# Designing a minibinder for the flagellar export protein FliJ

The target was FliJ from Alicyclobacillus macrosporangiidus, a helical protein that helps export the building blocks of the bacterial flagellum. The site was a largely helical surface where aromatic and aliphatic side chains mingle with charged ones, and the binder was a 64-residue miniprotein.

Target sequence: MNDRRRRYGRLLKLKQGMERVAGMALVRAERARDAASDEVAAVQDAVAQAYRWRDGCRTGADLHLWHEYVQALTQRARHGTAKLAEAEAQVERDRQRVREAHREVKRWELALESEIQLDRALRLRGLQRELDDHVARSWRRGG

Starting binder: MTLDDVRAMSYEDLEAEFSREFGDPAAVRALKNAFDLAKSQEHAKRLALLIWNQFEREKREAEQ

Computed backbone of the complex, before any changes:
Amino acid sequence: MNDRRRRYGRLLKLKQGMERVAGMALVRAERARDAASDEVAAVQDAVAQAYRWRDGCRTGADLHLWHEYVQALTQRARHGTAKLAEAEAQVERDRQRVREAHREVKRWELALESEIQLDRALRLRGLQRELDDHVARSWRRGG
Amino acid sequence: MTLDDVRAMSYEDLEAEFSREFGDPAAVRALKNAFDLAKSQEHAKRLALLIWNQFEREKREAEQ
Repeated sequence: MNDRRRRYGRLLKLKQGMERVAGMALVRAERARDAASDEVAAVQDAVAQAYRWRDGCRTGADLHLWHEYVQALTQRARHGTAKLAEAEAQVERDRQRVREAHREVKRWELALESEIQLDRALRLRGLQRELDDHVARSWRRGG
Repeated sequence: MTLDDVRAMSYEDLEAEFSREFGDPAAVRALKNAFDLAKSQEHAKRLALLIWNQFEREKREAEQ
């Protein structure tokens, strides 16, 4: 019993460490997702701004430069959107890992608690048996 | 601001002028985008002038 309790305690500490590592990975992924989201918003703002100035282009040379700039910005927006989608998928994978690690922590918390309660019950049964033996011995002698 | 003015300036000079003149991070971001996205330094400087003129126009309109 004491060996199992010690083993379960070590497993619980291991699982708690794994949960902390998974949580750190999730925070890093959330920061990366937020950075990718900010980048997409910035490029979308740049595209919107470029369209507001289109009517100010007076020459064919200005329109040509404007078209090339908008085209390049649009490609950057497509790349940023794909990068954001990848970052969102990574956040979801890391959320799943945290949920799994948390379930493992709870599993071994319950297993350890069950072993603690069993130890208590066995100690009480042993003490009751010792008390019963004392009473039986005293009764036979008294008697 | 002319194309010859822009051609005489480094990126760091242009960045300082955009920041000073407009005081808007969007202007510096647009300048950075122009240099990141242009196929040549001459193309980037032509875009920088176009962007300068557009921010200057927007600044005038906002002051009315």

All structures and binding outcomes here are computer predictions, and none was measured.

In the starting model, the binder's third helix lay against target residues Y69, A72, L73 and R76, while its fourth helix ran along Q49, W53, D62, L65 and Y69. In the loop between them, binder K39 formed a salt bridge with target E68. Each variant was made from, and compared with, the best design so far, called the reference. Mutations always refer to the binder.

## 1. L50F

L50F, in the fourth helix, was predicted to bind more tightly and became the reference. The leucine had rested against target D62 alone, whereas phenylalanine also reached W53, C57, L65 and W66. Its broad ring probably filled this largely hydrophobic patch better. Nearby, binder I51 gained contact with target Y69, R57 met target G56, and E58 formed a hydrogen bond to target W53.

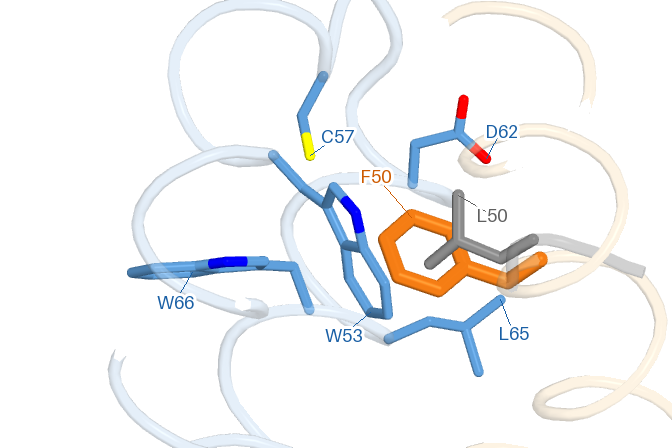
L50F, with the old side chain in gray, the new one in orange, and target residues W53, C57, D62, L65 and W66 in blue. The close-ups each come from a single predicted structure, whose polar contacts are dashed; a bond that most other predictions lack is treated as absent in the text.

## 2. L37D and R46K

Together, L37D and R46K left the ranking about the same, so the reference stayed. In the third helix, L37 had touched target A72 and L73; aspartate kept A72 and exchanged L73 for a salt bridge with R76. In the fourth, lysine only grazed target L65, which the arginine had leaned against. The new charge pairing may have offset the lost packing.

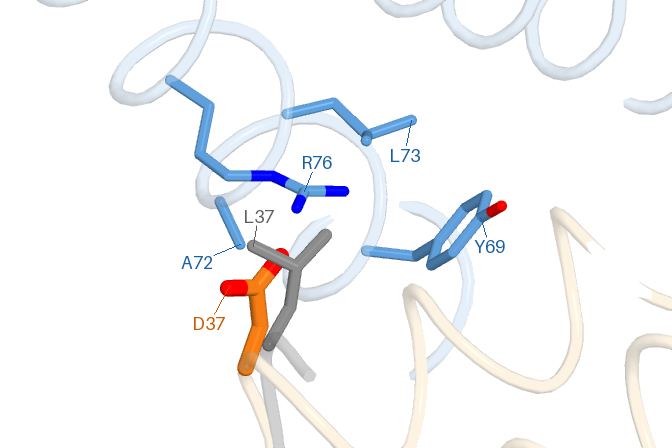
L37D beside target Y69, A72, L73 and R76.

## 3. L47I and F50M

The variant with L47I and F50M, both in the fourth helix, ranked far lower and was dropped. Methionine kept target D62 and L65 but lost W53, C57 and W66, while isoleucine kept target Y69 but lost L65. Binder H43 also lost its hydrogen bond to target E68, and I51 and F55 lost aromatic neighbors on the target. A flexible chain may be a poor substitute for the ring at 50, though either mutation could have contributed.

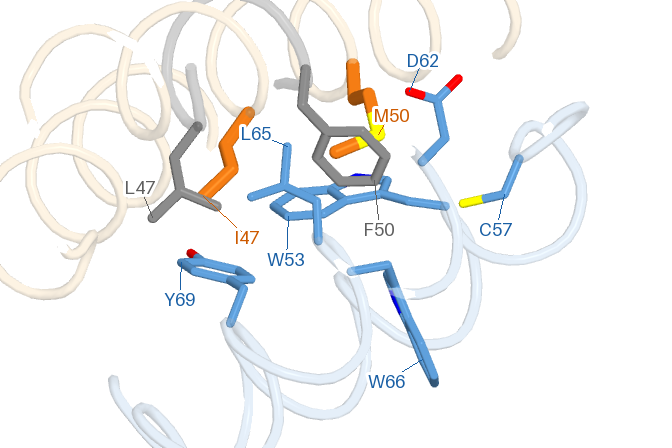
F50M and L47I with target W53, C57, D62, L65, W66 and Y69.

## 4. N33F and L37E

Combining N33F and L37E in the third helix had a positive predicted effect, and both were carried into the new reference. N33 had touched target Y69 and L73. Phenylalanine left Y69 and spread across A42, V43, A46, L73 and R76, a mostly nonpolar surface whose small alanines leave room for a ring. E37 kept target A72 and traded L73 for a salt bridge with R76.

Aspartate had made the same trade in variant 2 without a net gain. That points toward F33 as the larger contributor, but neither mutation was tested alone.

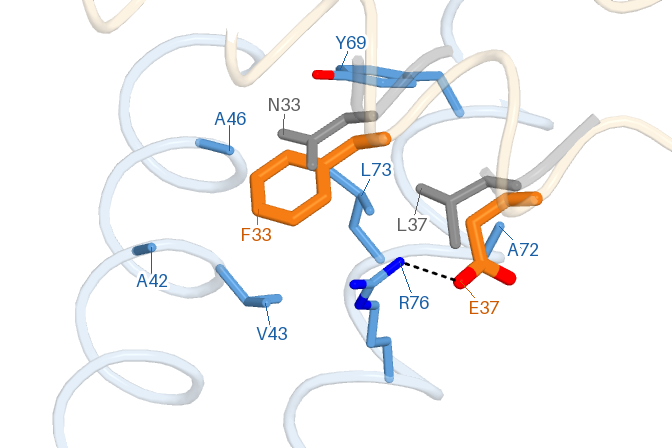
N33F and L37E among target A42, V43, A46, Y69, A72, L73 and R76.

## 5. R46A and R57G

Predicted binding held steady with R46A and R57G, and neither was kept. Alanine at binder position 46 still reached target L65. Farther along the fourth helix, glycine gave up the arginine's hydrogen bond to the target W53 backbone and its contact with G56, while binder E58 gained a hydrogen bond to target Q49. Neither long, positive side chain appeared essential.

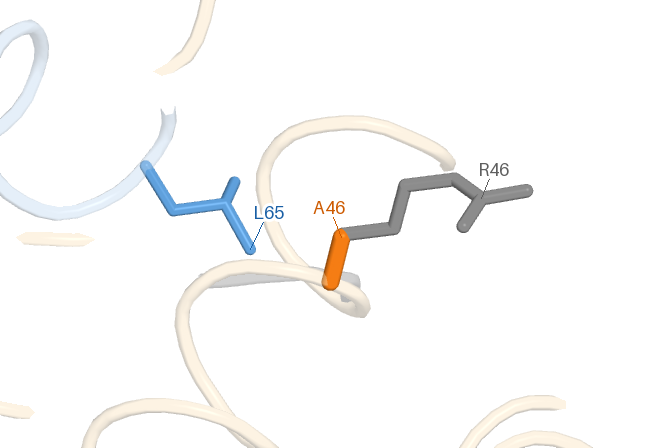
R46A next to target L65.

## 6. Q54E

Q54E ranked level with the reference, which remained in place. Glutamate lay against target W53 just as glutamine had, and binder E58 again bonded to target Q49. The two side chains have nearly the same shape, and this fourth-helix position seemed indifferent to the added charge.

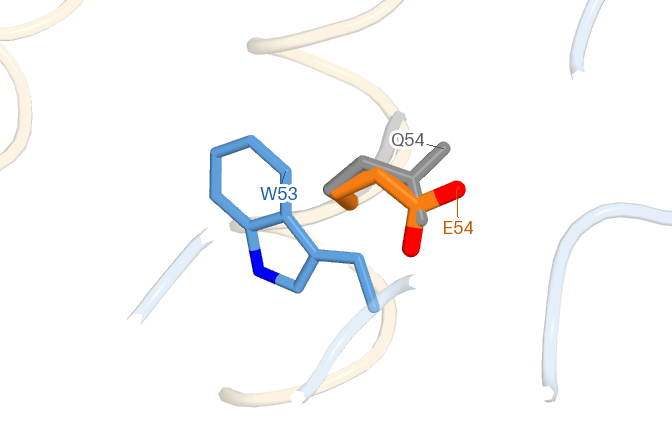
Q54E next to target W53.

## 7. R57H

R57H made no appreciable difference to predicted binding and was set aside. Histidine held no lasting contact, losing both the bond to the target W53 backbone and the contact with G56. As with glycine here, binder E58 picked up target Q49, so the arginine's interactions were apparently either minor or easily replaced.

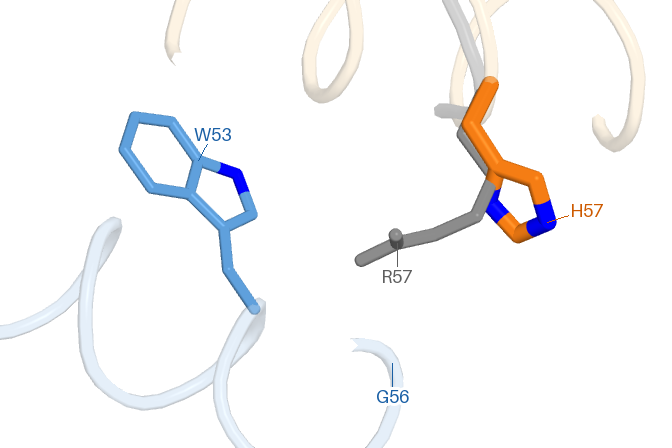
R57H near target W53 and G56.

## 8. L47A

With L47A, the ranking was essentially unchanged, and the reference kept its leucine. That residue had sat against target L65, which the smaller alanine scarcely reached. The salt bridge from binder K39 to target E68 also disappeared, while binder E58 bonded to target Q49. Bulk at 47 seemed dispensable, making F50M the likelier cause of the drop in variant 3, although isoleucine's branched shape could have brought its own cost.

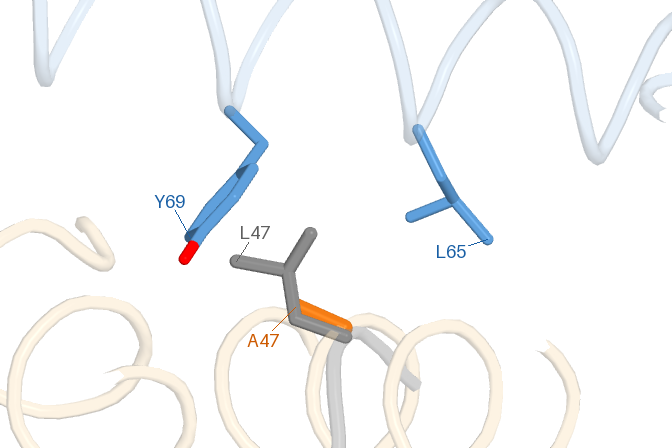
L47A near target L65 and Y69.

## 9. E58A

The predicted effect of E58A was neutral, so it was not adopted. Glutamate, late in the fourth helix, had hydrogen-bonded to target W53, and alanine made no stable contact. Such a bond may be worth little where water can serve as an alternative partner.

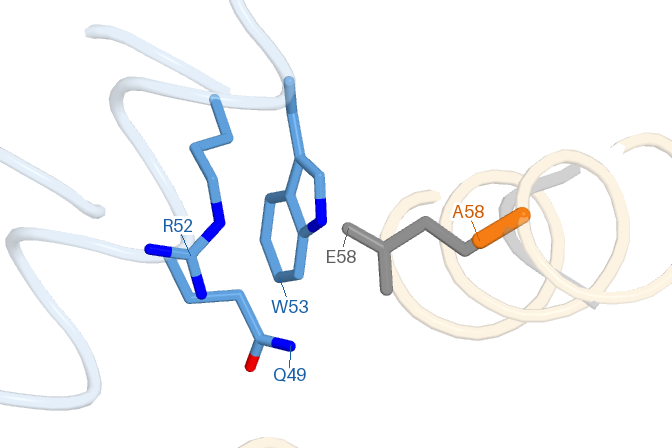
E58A near target Q49, R52 and W53.

## 10. Q54M

Q54M ranked alongside the reference without replacing it. Methionine preserved glutamine's contact with target W53, and binder E58 also settled against that ring. Neutral polar, acidic and hydrophobic side chains had now fared alike at 54, suggesting that polarity mattered little there.

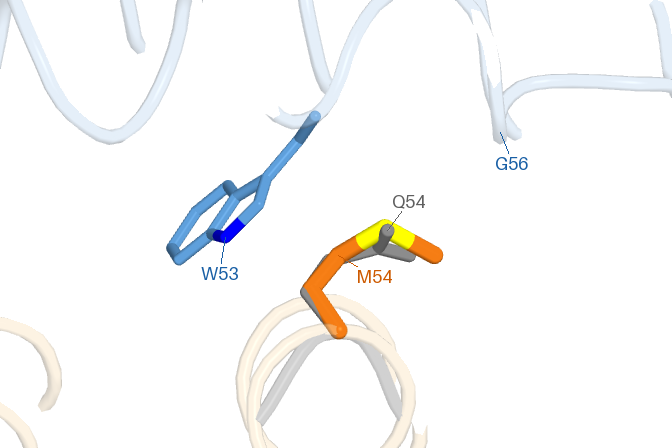
Q54M beside target W53 and G56.

## 11. E58H

E58H was predicted to bind about as tightly as the reference and was not retained. Histidine lost the hydrogen bond to target W53 and found no steady partner, echoing the alanine result at this position.

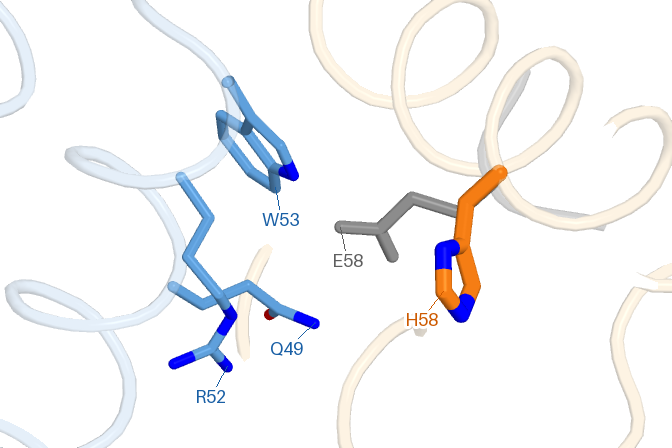
E58H near target Q49, R52 and W53.

## 12. Q64R

Q64R left both the ranking and the reference where they were. Neither glutamine nor arginine engaged the target from the binder's C-terminal tail, so the extra positive charge presumably had nothing to pair with.

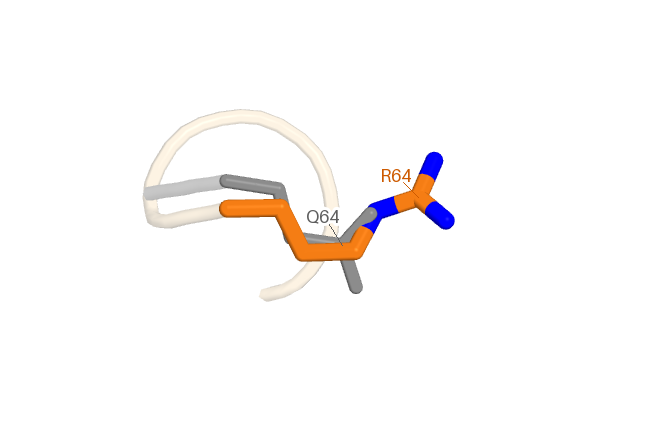
Q64R, with no target residue close enough to be drawn.

## 13. R29M

For R29M, the predicted effect was negligible, and the arginine stayed. It had only brushed target A42 from the third helix, and methionine made no lasting contact. The position probably lay too far toward the rim to benefit from this hydrophobic side chain.

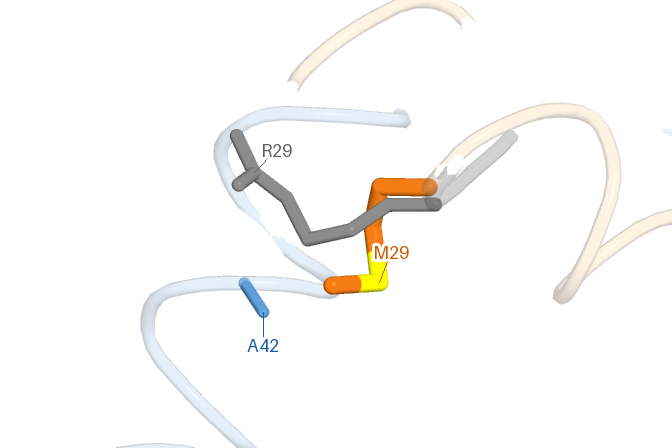
R29M near target A42.

## 14. F50T and E58L

The pairing of F50T and E58L was predicted to bind much more weakly and was discarded. Small, polar threonine lost target W53, C57, D62 and W66 and only skimmed L65. Leucine lost the hydrogen bond to target W53 and lightly touched R52. Other contacts shifted too, including a new salt bridge from binder R29 to target D45. Since position 58 had tolerated alanine and histidine, losing the ring at 50 was the more plausible cause.

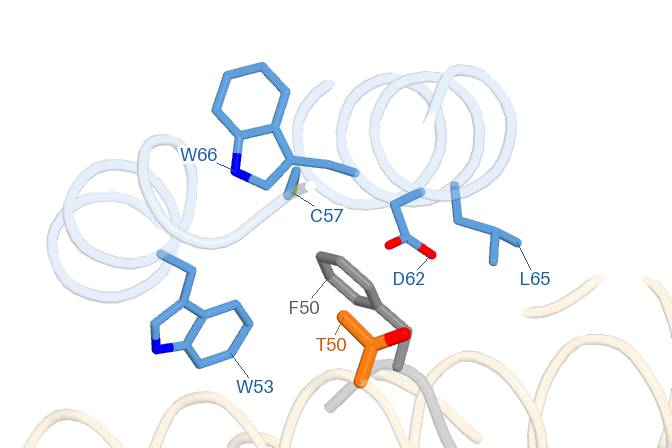
F50T with target W53, C57, D62, L65 and W66.

## 15. E37M and E58D

E37M with E58D ranked on a par with the reference, and neither was carried forward. Methionine gave up the salt bridge to target R76 but lay across E68, Y69 and A72, while aspartate preserved the hydrogen bond to target W53. Binder K39 and H43 lost contacts with target E68, and I51 lost target W53. Position 37 seemed able to use either charge pairing or nonpolar packing.

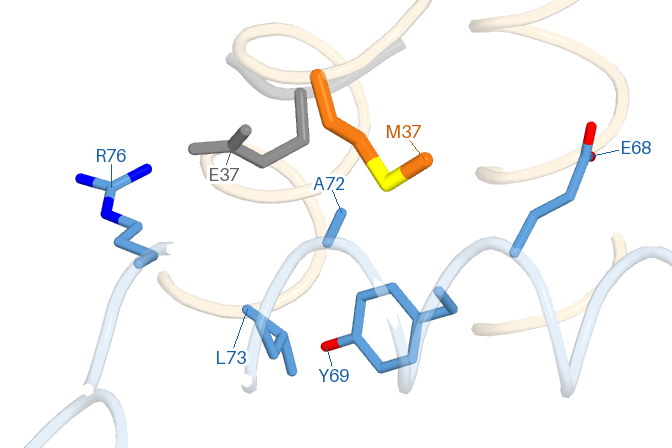
E37M beside target E68, Y69, A72, L73 and R76.

## 16. F33I and A34W

Introducing F33I and A34W into the third helix had a strongly negative predicted effect, leaving the reference in place. Isoleucine retained target L73 and R76 but no longer reached A42, V43 or A46. The alanine at 34 had just grazed target Y69, and tryptophan instead pressed against E68. Binder K39 lost its salt bridge to that same residue, and binder R46 lost target L65. Reduced coverage at 33, crowding at 34, or both could explain the drop.

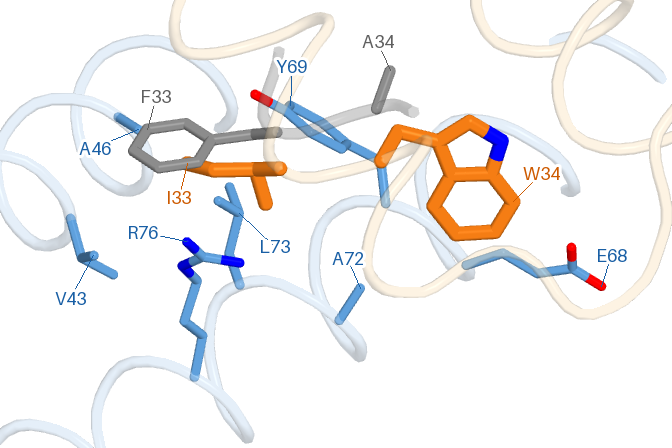
F33I and A34W among target V43, A46, E68, Y69, A72, L73 and R76.

## 17. R46L

R46L produced no clear shift in predicted binding and was not kept. Leucine made only glancing contact with target L65, where arginine had packed, and binder H43 lost its packing against target E68. Like lysine and alanine before it, leucine suggested that position 46 was permissive.

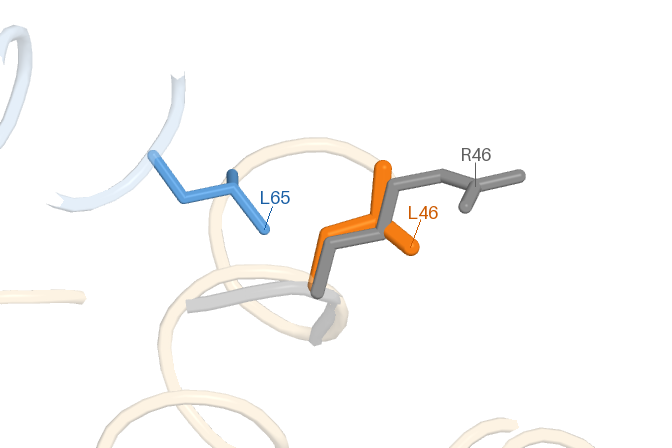
R46L next to target L65.

## The final design

The best design overall was variant 4, carrying N33F, L37E and L50F. It ranked far higher than the start, and its interface was predicted with confidence.

Final binder: MTLDDVRAMSYEDLEAEFSREFGDPAAVRALKFAFDEAKSQEHAKRLALFIWNQFEREKREAEQ

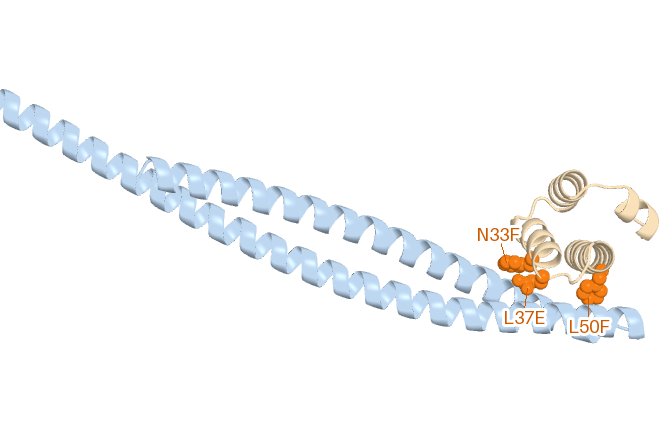
The final complex, with the target in pale blue, the binder in pale orange, and side chains that differ from the start as orange spheres.

## What this target wants from a binder

The predictions favored two aromatic anchors. The clearest was phenylalanine at binder position 50, against target W53, C57, D62, L65 and W66. The other was phenylalanine at 33, spanning target A42, V43, A46, L73 and R76, although its evidence came only from paired mutations.

Around these, binder D36 and E37 paired with target R76, K39 and H43 engaged target E68, and I51 and F55 helped cover target W53. Of those binder positions, only 37 was mutated, and it appeared to accept either an acidic or a flexible hydrophobic side chain. Binder positions 29, 46, 54, 57, 58 and 64 tolerated substitutions without predicted gain, as did 47 when trimmed to alanine.

The predictions argued against replacing either ring with a smaller or nonaromatic side chain, and possibly against bulk at 34. They favored broad coverage of the two hydrophobic patches over extra hydrogen bonds at the edge of the interface.